Target: Ribonuclease P protein component from unclassified Elusimicrobiota.

Target sequence: MTKTSGFGADARLKDRKDFRLVFETGRKAIGRWLILWCREGPAGAQPRLGLSVSAKVGGAVRRNRLKRLLREAFRLHRSDLASGLEMVSYPRPGVPWITLREAESDLLDLLRQAGRLKA

Starting minibinder sequence: QPLTEKEELLMAKVKAFLFLKVQAEGGGDDEQKELEAIASEVFSSPSPNEVISEHEKKGLLDSEKADFMRKQVAKIQ

Modelled complex:
Amino acid sequence: MTKTSGFGADARLKDRKDFRLVFETGRKAIGRWLILWCREGPAGAQPRLGLSVSAKVGGAVRRNRLKRLLREAFRLHRSDLASGLEMVSYPRPGVPWITLREAESDLLDLLRQAGRLKA
Amino acid sequence: QPLTEKEELLMAKVKAFLFLKVQAEGGGDDEQKELEAIASEVFSSPSPNEVISEHEKKGLLDSEKADFMRKQVAKIQ
Repeated sequence: MTKTSGFGADARLKDRKDFRLVFETGRKAIGRWLILWCREGPAGAQPRLGLSVSAKVGGAVRRNRLKRLLREAFRLHRSDLASGLEMVSYPRPGVPWITLREAESDLLDLLRQAGRLKA
Repeated sequence: QPLTEKEELLMAKVKAFLFLKVQAEGGGDDEQKELEAIASEVFSSPSPNEVISEHEKKGLLDSEKADFMRKQVAKIQ
């Protein structure tokens, strides 16, 4: 069954007043190519993602592709994430991702490590 | 002088925060690049709080961005 979840305003953390709380109170998960900061938001809320991609990663085309890969990976797995999850994703400089599968693998590994996937 | 792993992670956190603030404020790539450069300058300086305050006085950092940076810089010690 195909999951259809948009990445509109209700999925974006950047449009919330309080994304500072993710950085101040959240727990970090650190991978080779990706850092996440995660906190538990309101009970019953749908998971939200903040995308952050440093200028050091590359030019506009490369940065937009990385945002697209992470956005798509999040969208495909949003229903599998812990209720109320608020997270910020940050691809590290030198990240080699070309395919969705590579970004998805690193994202899921960190979410699993952080205990943010539904049981 | 190369940054320690702790300093790199704190700088990444600052850059991620600044990115989201710029997006929320309707800013674009130019503002992001300028703020990332300021963050790099702060973490490379022997006097990070002086760099933060200098840019705040110039109007390049608002108080929220400056305060967040100061909180992260304080964690280096």

All structures and binding effects described here are computed, not measured.

## Variant 1: Lys71→Ser

With the binder substitution Lys71→Ser, the predicted interface is better than that of the starting design. Lys71, on helix 4, forms a salt bridge with target Glu24 but also sits near the positive charge of target Arg20. Serine makes no lasting contact, so relief of that repulsion may outweigh the lost bridge. This variant becomes the baseline, the best design so far, on which further substitutions are made.

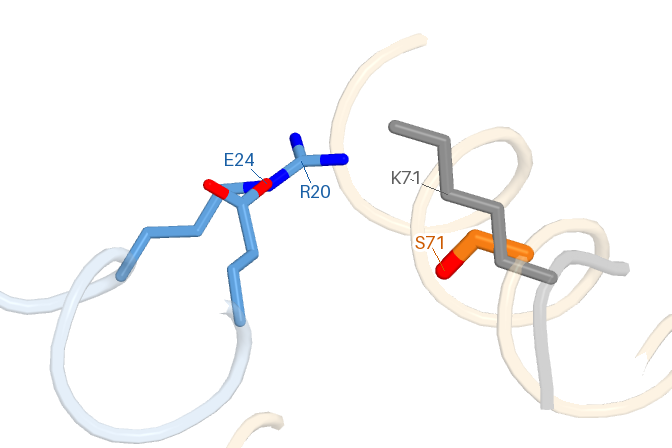
Lys71→Ser near target Arg20 and Glu24, with the old side chain in gray, the new one in orange and target residues in blue. Here and below, any dashes link polar atoms that lie close in one sampled model; only those that persist from model to model count as bonds in the text.

## Variant 2: Ser40→Asp

The computed verdict on Ser40→Asp is that it matters little. Ser40, on helix 2, has no stable partner, whereas aspartate forms a salt bridge with target Lys56. Binder Gln23 meanwhile loses contact with target Lys14, which may offset the gain. The baseline keeps Ser40.

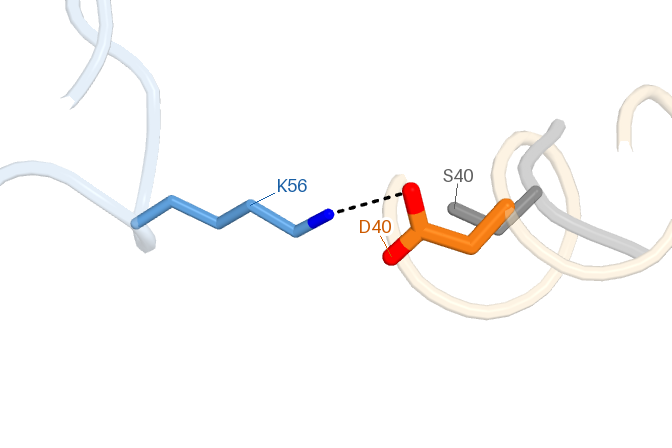
Ser40→Asp with target Lys56.

## Variant 3: Leu9→Ile

Applied to the baseline, Leu9→Ile is predicted to be binding-neutral. This helix 1 position still rests against target Ile30 and now reaches target Lys28 too. Other changes are mixed: target Arg16 pairs with binder Glu64 but comes near the like charge of binder Lys21, and binder Gln23 leaves target Lys14. Leu9 stays.

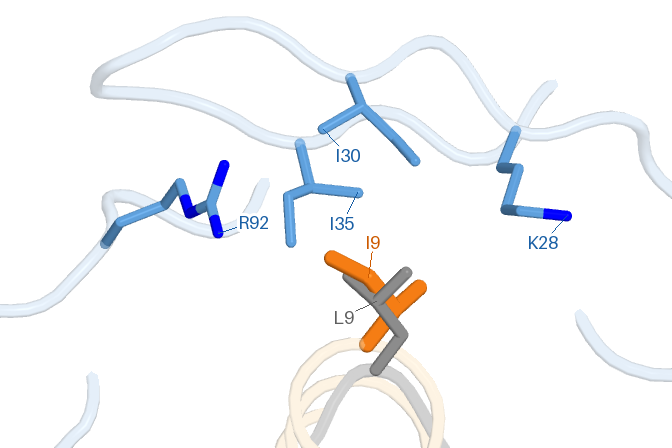
Leu9→Ile among target Lys28, Ile30, Ile35 and Arg92.

## Variant 4: Phe17→Tyr

The modelled interface for Phe17→Tyr is far worse than the baseline's. Phe17, on helix 1, lies against target Phe19, Arg20 and Phe23, and tyrosine keeps only the last two. Binder Lys21 also approaches target Arg16, and binder Gln23 loses target Lys14. The added hydroxyl plausibly suits this largely nonpolar patch poorly, and Phe17 is retained.

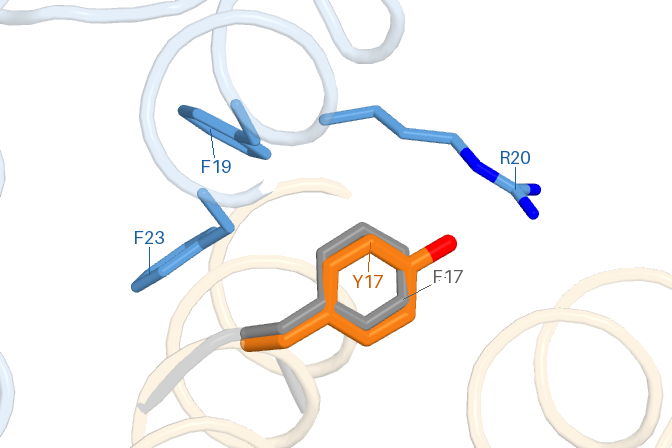
Phe17→Tyr with target Phe19, Arg20 and Phe23.

## Variant 5: Phe19→Ile

The binder's Phe19→Ile variant is computed to be beneficial. From helix 1, the phenylalanine contacts target Leu51, Ser52, Val53 and Lys67, while isoleucine meets only target Ser52 and Ser54. However, binder Lys15 now reaches target Tyr90, and the backbone of binder Ala16 hydrogen-bonds to target Ser52. The smaller side chain may let the helix settle closer to the target's strands. Ile19 joins Ser71 in the baseline.

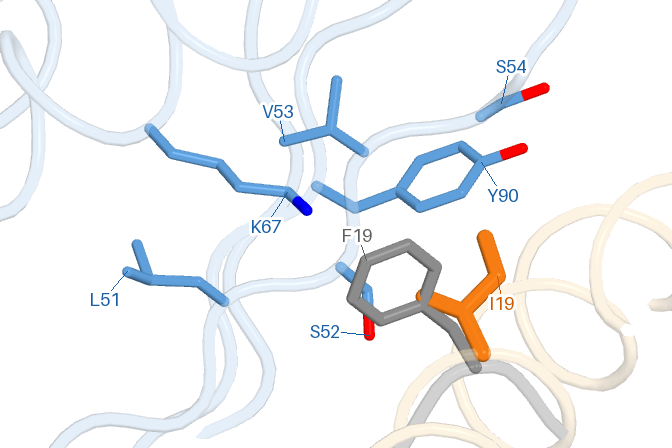
Binder Phe19→Ile with target Leu51, Ser52, Val53, Ser54, Lys67 and Tyr90.

## Variant 6: Ile19→Thr

On the new baseline, Ile19→Thr is predicted to disfavor binding strongly. Ile19 sits against target Ser52 and Ser54, but with threonine the binder cannot be placed reliably, leaving no new contacts to compare. Both side chains are beta-branched, so the loss of nonpolar bulk is a possible cause. Ile19 stays.

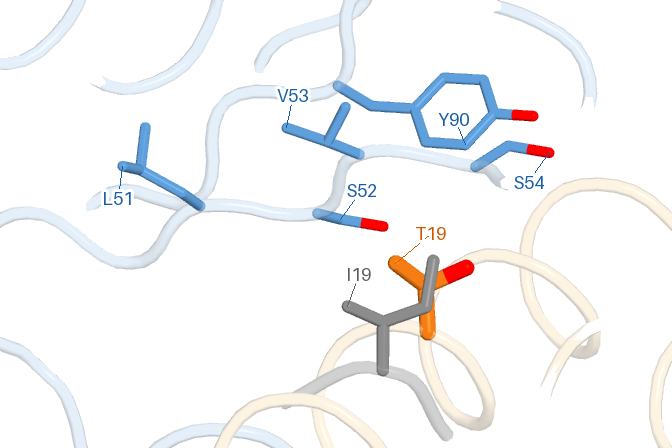
Ile19→Thr with target Leu51, Ser52, Val53, Ser54 and Tyr90.

## Variant 7: Glu36→Trp

The interface with Glu36→Trp is expected to be much poorer than the baseline's. Glu36, on helix 2, lies along a target loop and hydrogen-bonds to its Ser54 and the backbone of its Ala55. Tryptophan trades all this for contact with target Lys56. Binder Gln32 also loses its bond to the target Val53 backbone, and binder Ala12 and Lys15 leave target Tyr90, suggesting that the bulky ring disturbs the wider fit. Glu36 is kept.

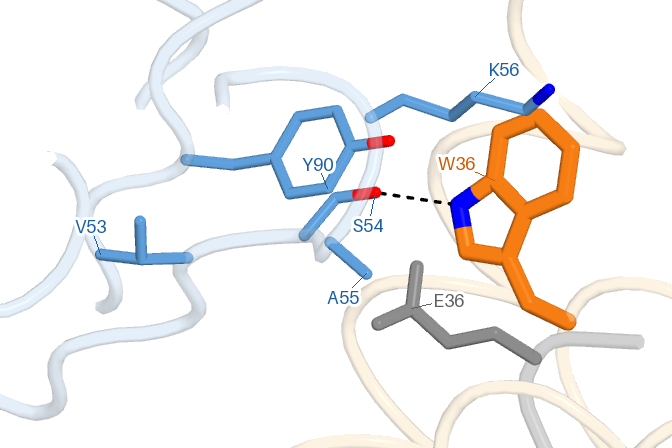
Glu36→Trp with target Val53, Ser54, Ala55, Lys56 and Tyr90.

## Variant 8: Glu36→Arg

For Glu36→Arg, the computed verdict is strongly detrimental. The binder's position becomes uncertain, so any explanation is tentative. Arginine cannot accept hydrogen bonds from target Ser54 and Ala55 as glutamate can, and it would bring positive charge toward target Lys56. The baseline is unchanged.

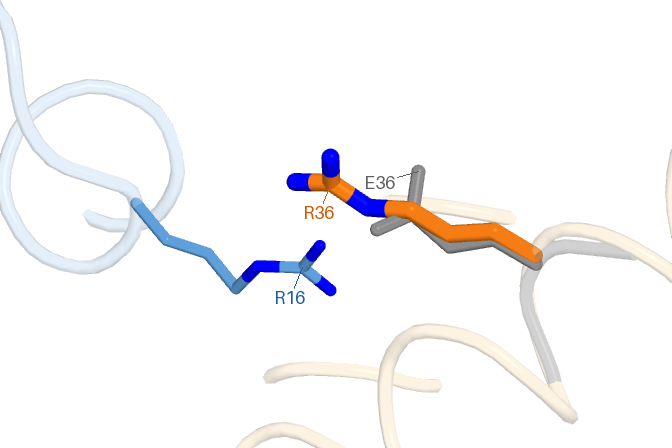
Glu36→Arg with target Arg16, the old binder superimposed on the new pose.

## Variant 9: Lys13→Thr

Introduced into the baseline, Lys13→Thr leaves predicted binding about the same. Either residue at this helix 1 position touches target Phe23 and Trp37, so these rings appear to need neither the length nor the charge of lysine. The substitution is not carried forward.

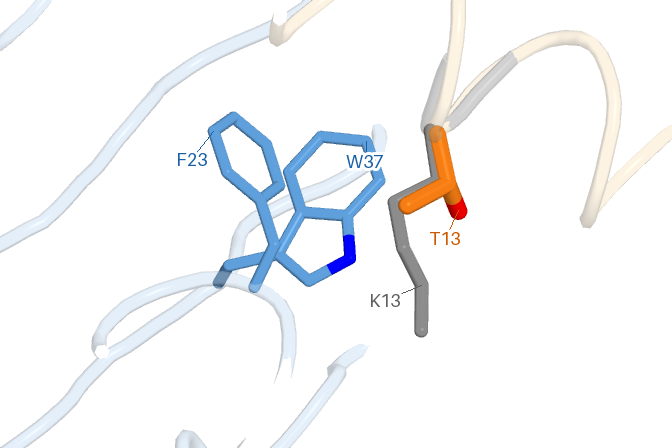
Lys13→Thr beside target Phe23 and Trp37.

## Variant 10: Ala24→Leu

The modelled interface for Ala24→Leu is roughly equal to the baseline's. Alanine on helix 1 only grazes target Lys14 and Phe19, and leucine does no more. The extra bulk apparently finds little to fill, and Ala24 stays.

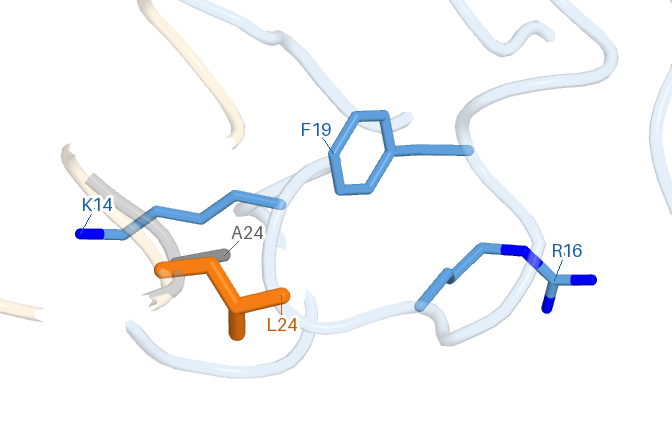
Ala24→Leu with target Lys14, Arg16 and Phe19.

## Variant 11: Lys21→Phe

The Lys21→Phe variant is computed to be inconsequential. Lys21, on helix 1, leans on target Phe19; phenylalanine keeps that contact and adds target Arg16. The contacts do not explain why this brings no gain. Lys21 is retained.

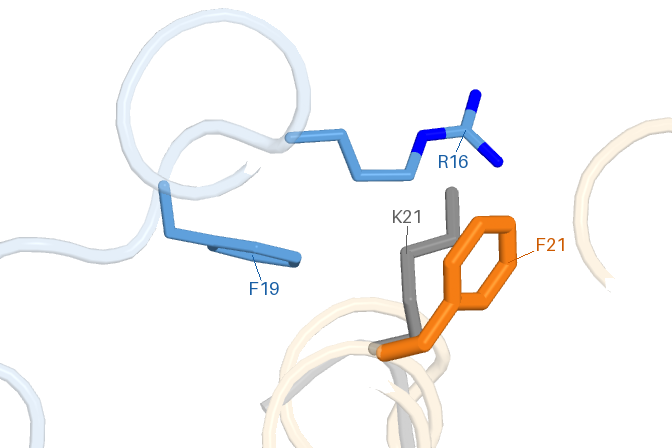
Lys21→Phe with target Arg16 and Phe19.

## Variant 12: Ala12→Ile

Applied to the baseline, Ala12→Ile is expected to have little effect on binding. Ala12, on helix 1, touches target Tyr90, and isoleucine extends to target Ile35 and Trp37 as well. Binder Lys15 loses its own contact with that tyrosine, perhaps cancelling the benefit. The baseline keeps Ala12.

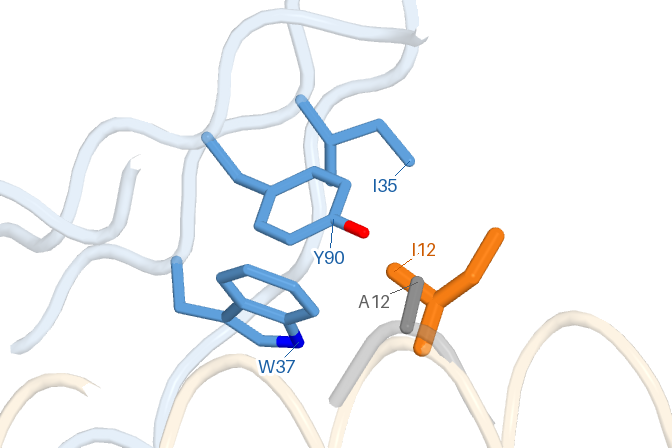
Ala12→Ile among target Ile35, Trp37 and Tyr90.

## Variant 13: Lys21→Met

With Lys21→Met, the predicted interface is about level with the baseline's. Like phenylalanine, methionine preserves the contact with target Phe19 and adds target Arg16. A flexible nonpolar chain seems to offer no more than a ring here, and it is not adopted.

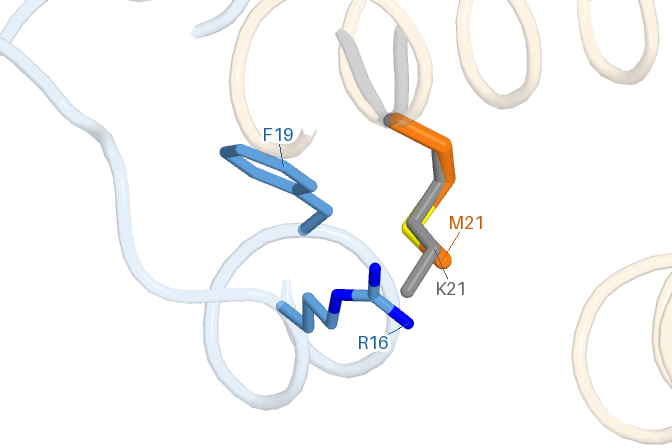
Lys21→Met beside target Arg16 and Phe19.

## Variant 14: Ile19→Gln

The prediction for Ile19→Gln is that it is highly detrimental. Isoleucine's fit against target Ser52 and Ser54 gives way to a complex with no dependable arrangement. Together with threonine, this suggests that the position needs a nonpolar side chain, even though its partners are serines. Ile19 remains.

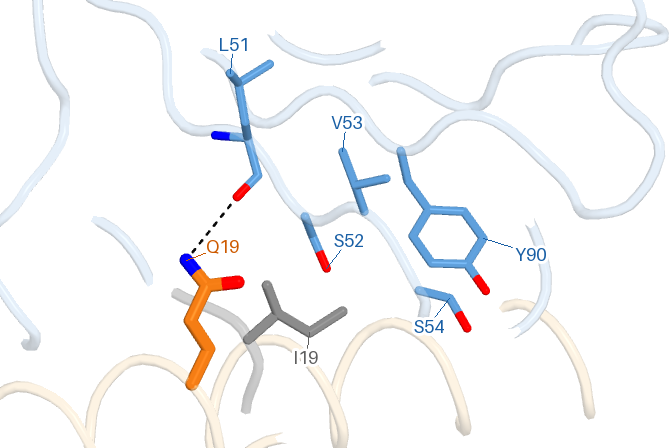
Ile19→Gln with target Leu51, Ser52, Val53, Ser54 and Tyr90.

## Variant 15: Glu36→Ser

Made on the baseline, Glu36→Ser sharply weakens predicted binding. Serine holds none of glutamate's contacts with target Ser54 and Ala55, and binder Gln32 loses its bond to the target Val53 backbone. Although serine can form hydrogen bonds, it is probably too short to reach the loop. Glu36 stays.

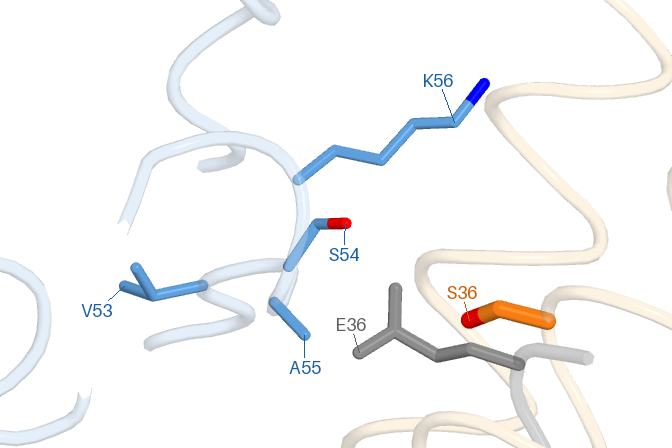
Glu36→Ser with target Val53, Ser54, Ala55 and Lys56.

## Variant 16: Phe68→Gln

The computed interface for Phe68→Gln falls far below the baseline's. Phe68, on helix 4, covers target Arg20 and Phe23, whereas glutamine finds no consistent partner. The binder shifts, and its Phe17 loses contact with target Arg20. The ring may help hold the binder against this target helix, and it is kept.

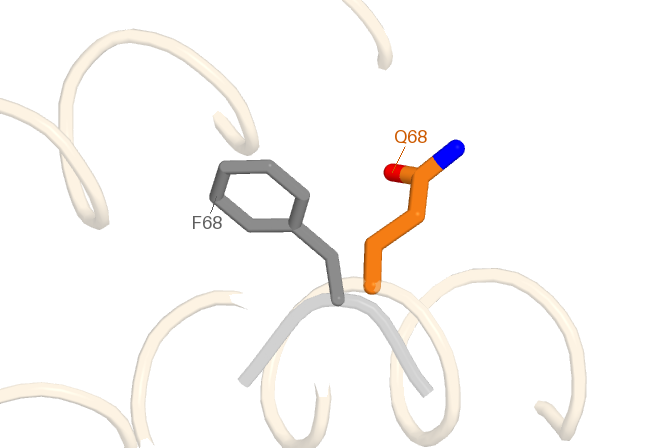
Phe68→Gln with the old binder superimposed on the new pose and no target residue near enough to draw.

## Variant 17: Lys21→Leu

The modelled verdict on Lys21→Leu is neutral. Leucine adds target Arg16 to the existing contact with target Phe19. That arginine also gains a salt bridge with binder Glu25 and a like-charged neighbor in binder Lys65, effects that may balance. The baseline keeps Lys21.

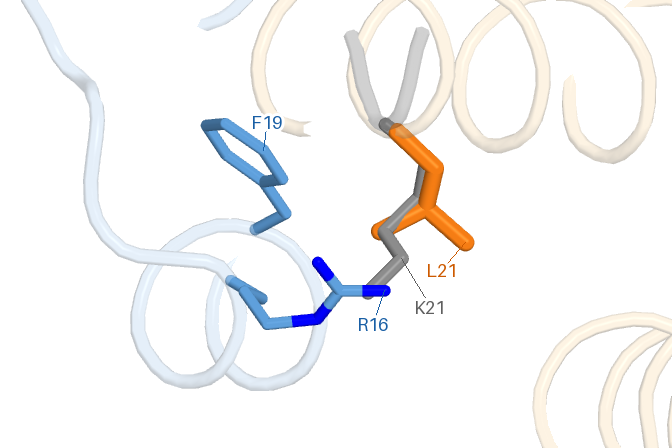
Lys21→Leu with target Arg16 and Phe19.

## Variant 18: Glu36→Leu

Applied to the baseline, Glu36→Leu is predicted to disfavor binding greatly. Leucine merely brushes target Ser54 and cannot make glutamate's hydrogen bonds. Binder Ile19 gains contact with target Val53, and binder Gln32 bonds to the target Ala55 backbone, but binder Ala12 and Lys15 leave target Tyr90, and binder Leu20 leaves target Gly50. Nonpolar bulk appears unable to replace the carboxylate, so Glu36 stays.

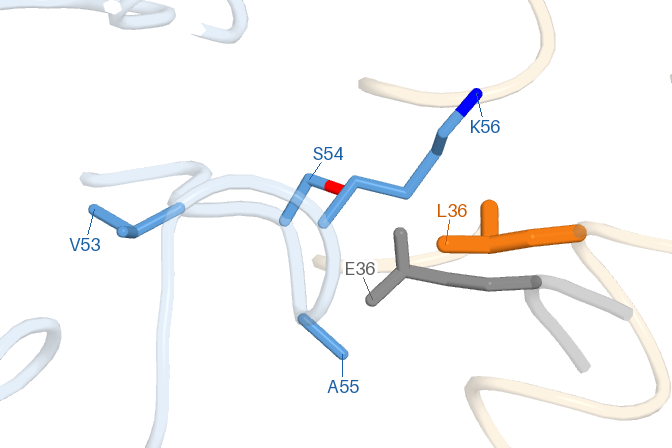
Glu36→Leu with target Val53, Ser54, Ala55 and Lys56.

## Variant 19: Ala16→Gln

The predicted interface for Ala16→Gln is far worse than that of the baseline. Ala16, on helix 1, nestles among target Phe23, Trp37 and Tyr90, with its backbone bonded to target Ser52. Glutamine yields no trustworthy placement, possibly because a long polar chain does not fit among these rings. Ala16 is retained.

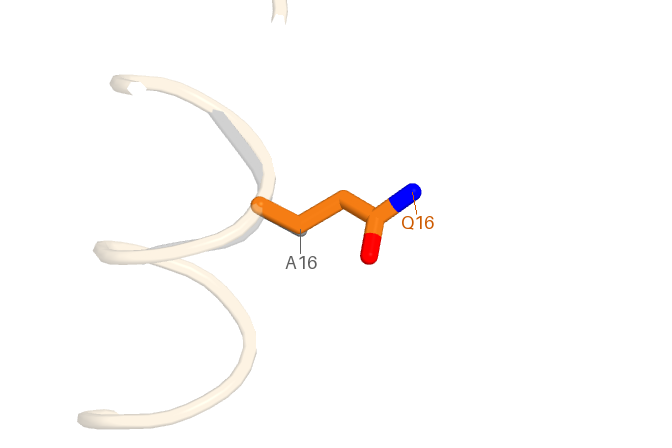
Ala16→Gln with the old binder overlaid on the new pose and no target residue close enough to show.

## What the target wants from a binder

The best design in the series carries Lys71→Ser and Phe19→Ile. It is predicted to be far better than the start, and its interface is modelled with confidence.

Final sequence: QPLTEKEELLMAKVKAFLILKVQAEGGGDDEQKELEAIASEVFSSPSPNEVISEHEKKGLLDSEKADFMRSQVAKIQ

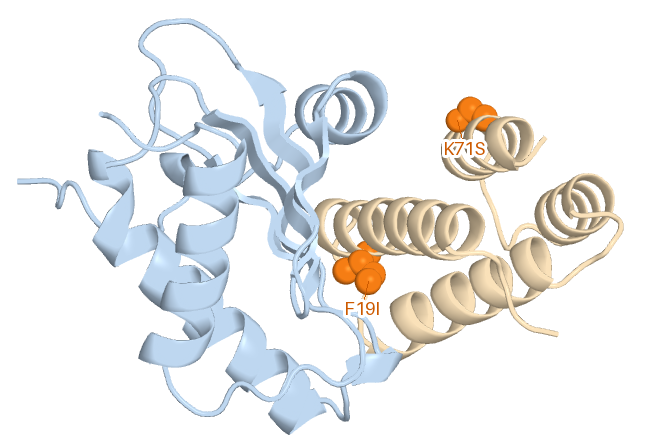
The whole final complex, with the target in pale blue, the binder in pale orange and side chains that differ from the start as orange spheres.

The predictions favor a closely fitted nonpolar face against target Phe19, Phe23, Trp37 and Tyr90. On the binder, that means a small alanine at 16 and phenylalanines at 17 and 68, alongside Leu20, which is not varied here. Binder position 19 does best with a compact hydrophobic side chain, isoleucine ranking above phenylalanine.

The main polar anchor appears to be binder Glu36, which has both the reach and the hydrogen-bond acceptors for target Ser54 and Ala55. Tryptophan, arginine, serine and leucine all carry large predicted costs there. Binder Gln32 bonds to the same loop and binder Asp29 pairs with target Arg63, though neither is tested by substitution.

The predictions also favor serine over lysine at binder position 71, near target Arg20. The substitutions tried at binder positions 9, 12, 13, 21, 24 and 40 change little, even when they add contacts. The changes to avoid, by these predictions, are polar side chains at binder positions 19 and 68, a ring hydroxyl at 17, a long polar chain at 16, and loss of the glutamate at 36.